The target is a secreted protein from Streptomycetaceae: MRRTERTLAVTALTACALIGVATGPAAASGDVLLPHPGPEGLVWVEEWTGDGGVASGGAWEKLPTVLTVACEGGGDVRVTMSQESEVAAFTVDCPAGEAAVGSVTMDPGVVRSGSFVIGVDASADTIRWALTVTQPES

The starting design is a 66-residue minibinder: PGPIPVEFEGERLELPFVVDGESLLVRTEKKMSLKEAKRLMEVVYREFKKMPEYAGKNFSLLFKKQ

Predicted structure:
Amino acid sequence: MRRTERTLAVTALTACALIGVATGPAAASGDVLLPHPGPEGLVWVEEWTGDGGVASGGAWEKLPTVLTVACEGGGDVRVTMSQESEVAAFTVDCPAGEAAVGSVTMDPGVVRSGSFVIGVDASADTIRWALTVTQPES
Amino acid sequence: PGPIPVEFEGERLELPFVVDGESLLVRTEKKMSLKEAKRLMEVVYREFKKMPEYAGKNFSLLFKKQ
Repeated sequence: MRRTERTLAVTALTACALIGVATGPAAASGDVLLPHPGPEGLVWVEEWTGDGGVASGGAWEKLPTVLTVACEGGGDVRVTMSQESEVAAFTVDCPAGEAAVGSVTMDPGVVRSGSFVIGVDASADTIRWALTVTQPES
Repeated sequence: PGPIPVEFEGERLELPFVVDGESLLVRTEKKMSLKEAKRLMEVVYREFKKMPEYAGKNFSLLFKKQ
């Protein structure tokens, strides 16, 4: 039986670039694709370009796990999360000129306590992406 | 903080890292499979555990995928 996933989230806006039109070098629009996930975040990859991955510890099996990826640059990214085997996989379409966001929420027990590895395969080496992993307490 | 030197499978690496609250993110420019990245994470974790200022943090390793 296939898992039903929502891979499309629209409007991870780069609105901060539109607000302070005082354009300094640090004000480049779209530089922050995903906000910091807060104290319950396990992983924050603020920015990467092209193929990449992250290995991390700290998962606790009694909590749900939310894996979120934002990307831009024309193309797509395929995201996988694994421990002993793959526990999640999804694709985010990455429009040219604006960011898109996709996520998957995994019920408690899907991710076992301990470490995990996430792979991101970008369809082009110019695709820019960000990633968070959180385990929210209800 | 400066890069952390590690020995990984006979190779000497200097890995930059940043601290973000209770998290520590290590970066490598090495192209790695998922399995290799997991092995390197264990080496890096062991090295950081020796340092009291970092031992309590959660570790992540960001790498180029092979």

The site centers on the target strand from Gly52 to Gly57, which pairs with the binder's fifth strand. Nearby, the target's Val45, Trp48 and Val117 offer nonpolar surface. All structures and effects described here are computed rather than measured, with each effect based on how a prediction model rates the interface.

## Mutant 1: M41S

Does it matter if Met41, in the binder's helix, shrinks to serine?

Prediction: The modelled interface is about as good, and the starting design remains the current lead. Methionine rests against the target's Ala55, which serine hardly reaches, so that contact seems to contribute little.

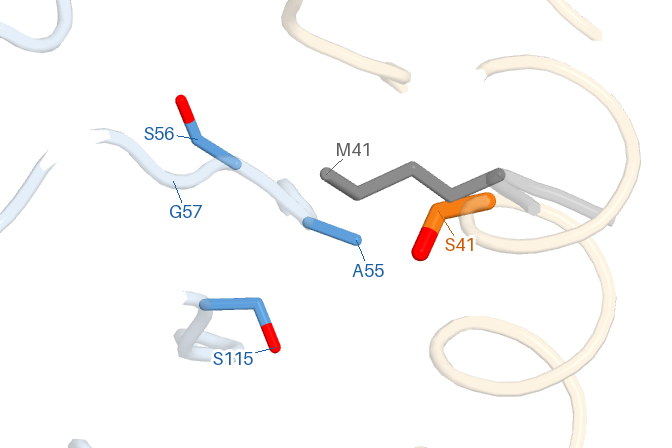
M41S near the target's Ala55 and Ser56, with the old side chain gray, the new one orange and target residues blue. These views use one predicted model apiece and draw its polar contacts as dashes; the text counts only contacts that most of the models share.

## Mutant 2: K38H and S60W

What happens with histidine in the helix and tryptophan in the fifth strand?

Prediction: Predicted affinity is lower. His38 keeps lysine's contact with the target's Val117 and adds a hydrogen bond to Ser115. Trp60 trades serine's hydrogen bond to the target's Ser56 for packing against Val43, Trp44 and Ser56. That trade may be costly, but neither mutation is tested alone.

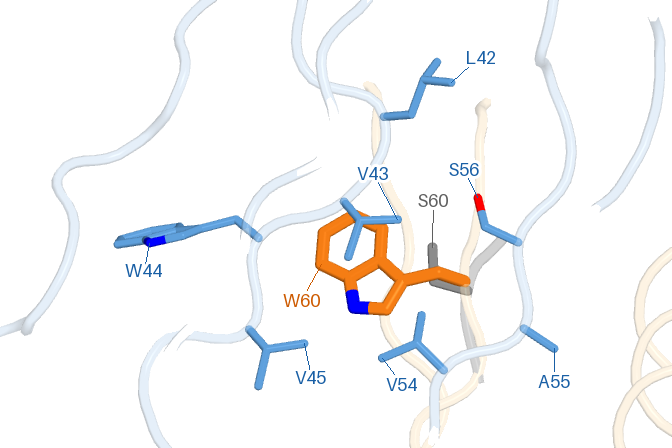
S60W beside the target's Val43, Trp44 and Ser56.

## Mutant 3: M41R

How does arginine fare at helix position 41?

Prediction: The modelled interface improves, and this mutant becomes the current lead. Where methionine meets only the target's Ala55, arginine also reaches Ser56. Its long chain and charged tip may suit this partly polar patch.

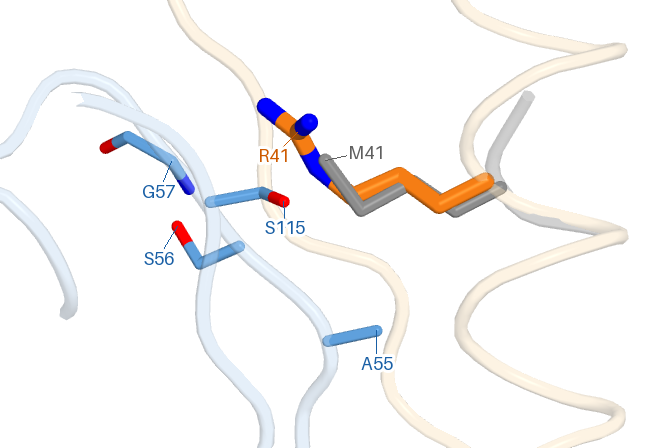
M41R beside the target's Ala55 and Ser56.

## Mutant 4: F63E

What if glutamate replaces Phe63 in the fifth strand?

Prediction: The mutation is computed to be unfavorable. Backbone pairing with the target's Gly53 survives, but the ring's contacts with Val54 and Val117 disappear. A charged carboxylate is probably a poor partner for these valines.

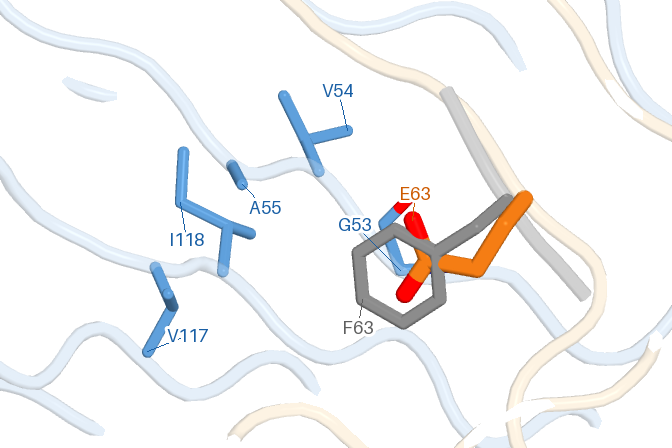
F63E facing the target's Gly53, Val54 and Val117.

## Mutant 5: S23N and K64R

What comes of asparagine in the fourth strand and arginine in the fifth?

Prediction: Predicted affinity is higher, and both mutations are carried forward. Ser23 has no steady contact, whereas Asn23 hydrogen-bonds to the target's Gly41 backbone. Arg64 lies against the target's Trp48, as lysine does, and adds a hydrogen bond to the Thr49 backbone. Either could be responsible.

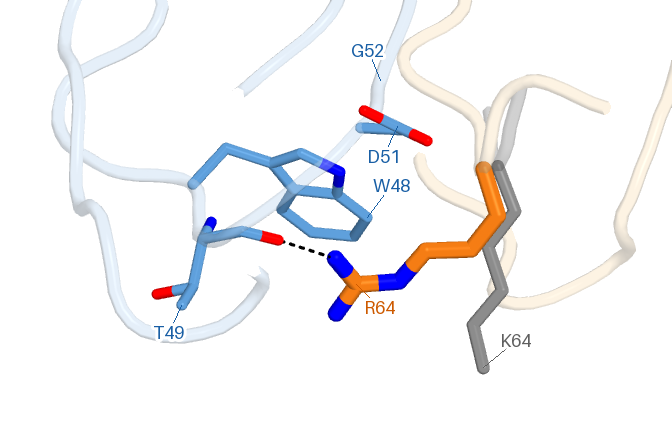
K64R beside the target's Trp48 and Thr49.

## Mutant 6: A37T

How does the binder respond when Ala37, in its helix, becomes threonine?

Prediction: It is a far poorer predicted binder. Both residues only graze the target's Ala55, and the binder's Lys65 loses contact with the target's Gly119, which hardly explains so large a drop. Threonine's branched side chain may strain the helix.

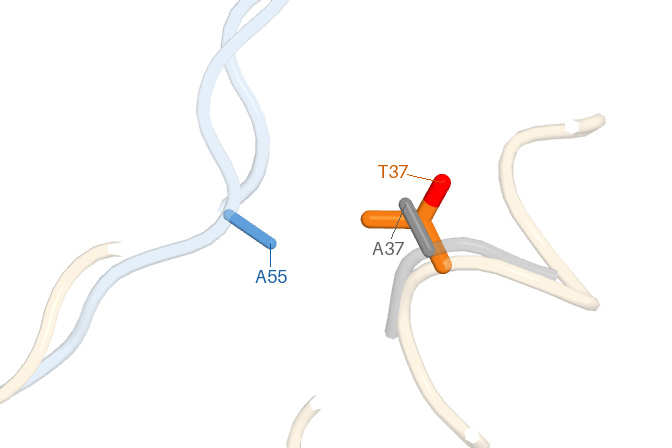
A37T near the target's Ala55.

## Mutant 7: R41E

What does reversing the charge at position 41 do?

Prediction: The modelled interface deteriorates. Glutamate keeps arginine's contact with the target's Ala55 but loses Ser56, and hydrogen bonds shift elsewhere. Since uncharged methionine and serine fare alike and arginine does better, positive charge may be what helps here.

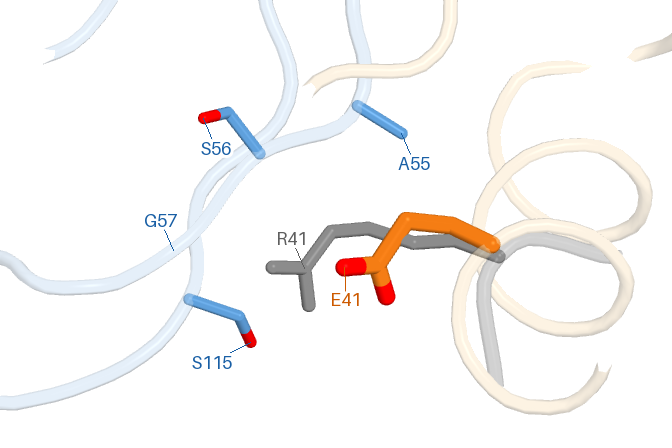
R41E beside the target's Ala55 and Ser56.

## Mutant 8: R64K

What if position 64 returns to lysine?

Prediction: Predicted affinity is about the same, and the current lead keeps Arg64. Lysine lacks the hydrogen bond to the target's Thr49 and only brushes Trp48. This suggests that S23N supplies more of the gain in mutant 5.

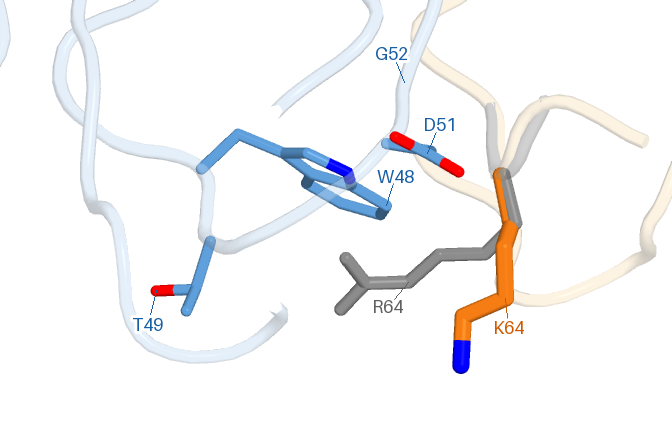
R64K near the target's Trp48, Thr49 and Asp51.

## Mutant 9: Y54F

Does removing the hydroxyl from the binder's Tyr54 make a difference?

Prediction: The mutation is computed to be neutral and is not kept. Neither ring at this loop position makes lasting contact with the target, which probably explains the indifference.

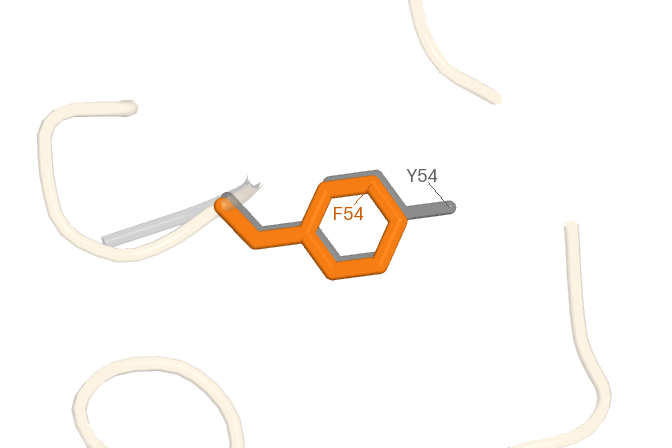
Y54F, with no target residue close enough to draw.

## Mutant 10: R27T and F59V

How do smaller, branched residues do in the fourth and fifth strands?

Prediction: This mutant is a better predicted binder and becomes the current lead. Thr27 settles against the target's Trp48, which arginine scarcely meets. Val59, like phenylalanine, only skims the target, but its neighbor Asn58 gains hydrogen bonds to the target's Ser56 and Leu42 backbone. Both new residues favor strands, so either may help.

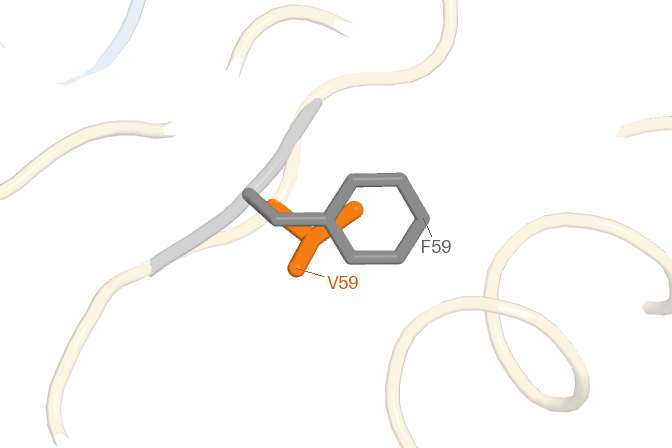
F59V, with no target residue near enough to show.

## Mutant 11: L25P

What does proline do in place of Leu25 in the fourth strand?

Prediction: The modelled interface holds about level, and the current lead stands. Leucine's faint contact with the target's Trp44 vanishes, while other contacts come and go. Proline often disrupts strands, and the contacts do not explain its tolerance here.

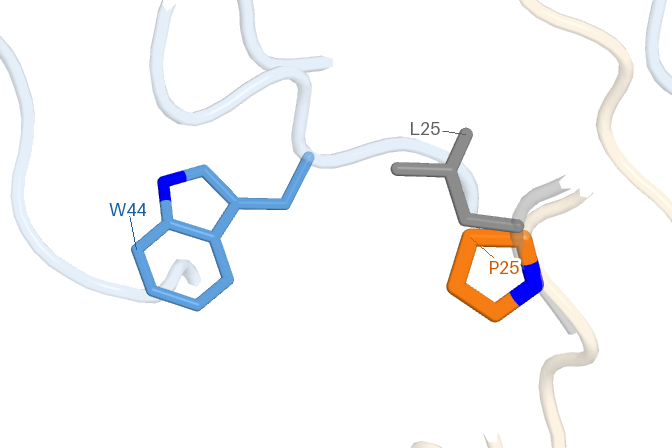
L25P near the target's Trp44.

## Mutant 12: N23S and L62I

What if serine returns at position 23 while Leu62, in the fifth strand, becomes isoleucine?

Prediction: Predicted affinity is far lower, and the binder can no longer be placed reliably. In the current lead, Asn23 bonds to the target's Gly41, and Leu62 nestles against the target's Val45 and Trp48. Earlier designs dock with Ser23, so suspicion falls on isoleucine's different branching, though it is not tested alone.

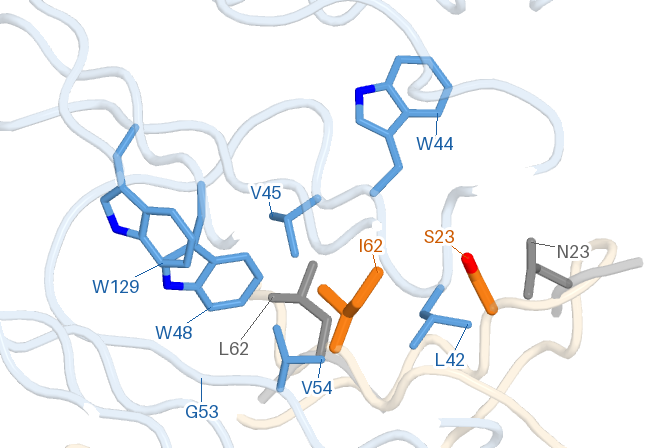
L62I and N23S with the target's Leu42, Val45 and Trp48.

## Mutant 13: L62Y

How does tyrosine at position 62 fare on its own?

Prediction: It is computed to be strongly unfavorable. No trustworthy arrangement of the complex emerges, so the new contacts are unknown. The space by the target's Val45 and Trp48 seems to fit leucine's shape closely.

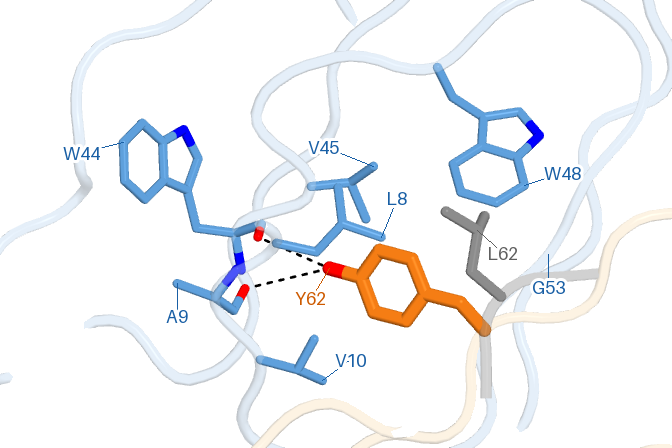
L62Y with the target's Trp44, Val45 and Trp48.

## Mutant 14: E29F and F63Q

What follows from phenylalanine at loop position 29 and glutamine at position 63?

Prediction: The result is a poorer predicted binder. Phe29 touches the target's Trp48, as glutamate does. Gln63 loses the target's Val54 and Val117, along with a hydrogen bond to Trp48. The resemblance to F63E points to the missing ring as the likely cause.

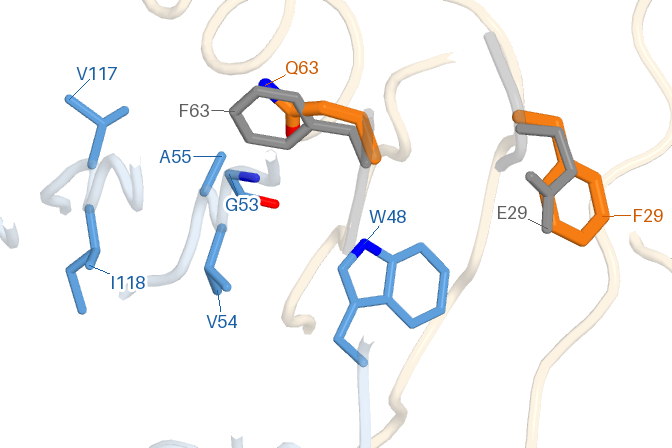
F63Q and E29F with the target's Trp48, Val54 and Val117.

## Mutant 15: K38Y and R41P

What happens when tyrosine and proline enter the helix together?

Prediction: The modelled interface deteriorates sharply. Tyr38 extends lysine's contact with the target's Val117 to Ser115 and Phe116, while Pro41 keeps the target's Ala55 but loses Ser56. Proline removes a positive charge and may distort the helix, although the two mutations cannot be separated.

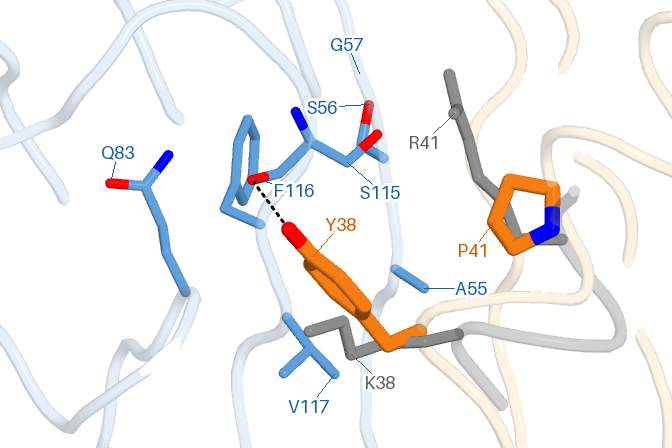
K38Y and R41P facing the target's Ala55, Ser56, Phe116 and Val117.

## Mutant 16: N23L

How does leucine compare with asparagine at position 23?

Prediction: Predicted affinity is essentially unchanged, so Asn23 stays. Leucine gives up the hydrogen bond to the target's Gly41 and leans on Pro37 and Leu42 instead. Nonpolar packing may compensate for the lost bond.

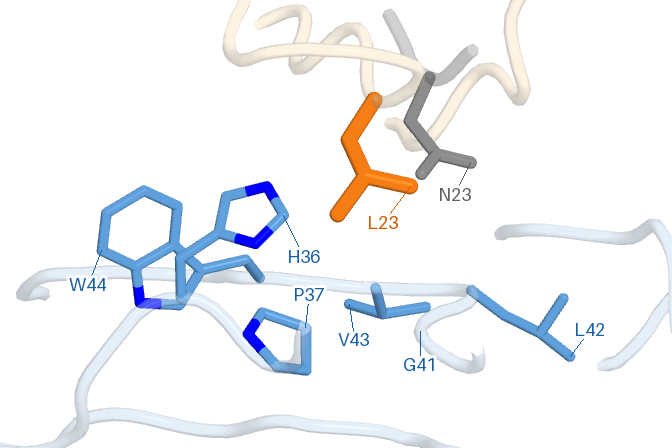
N23L beside the target's Pro37, Gly41 and Leu42.

## What this target wants

The best design overall, a far better predicted binder than the start, carries S23N, R27T, M41R, F59V and K64R: PGPIPVEFEGERLELPFVVDGENLLVTTEKKMSLKEAKRLREVVYREFKKMPEYAGKNVSLLFRKQ

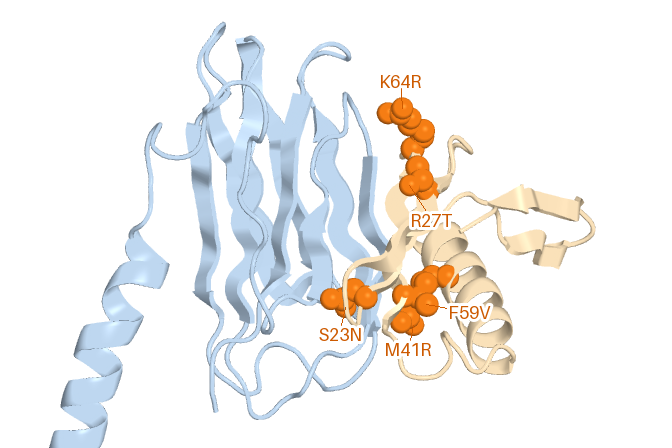
The final complex, with the target pale blue, the binder pale orange and side chains that differ from the start as orange spheres.

The predictions favor a binder strand that pairs with the target's backbone at Asp51, Gly53 and Ala55. Along it, they favor leucine at 62 against the target's Val45 and Trp48, and phenylalanine at 63 against the target's Val54 and Val117. The binder's Lys65 adds a salt bridge to the target's Asp121, though its worth is untested.

Around this core, the predictions prefer alanine at binder position 37, arginine at 41, asparagine or leucine at 23, and Thr27 together with Val59. Position 64 accepts arginine or lysine. They disfavor polar residues at 63, tyrosine at 62, threonine at 37 and glutamate at 41. The pairs K38H with S60W, K38Y with R41P, and N23S with L62I are also disfavored, the first two despite adding contacts.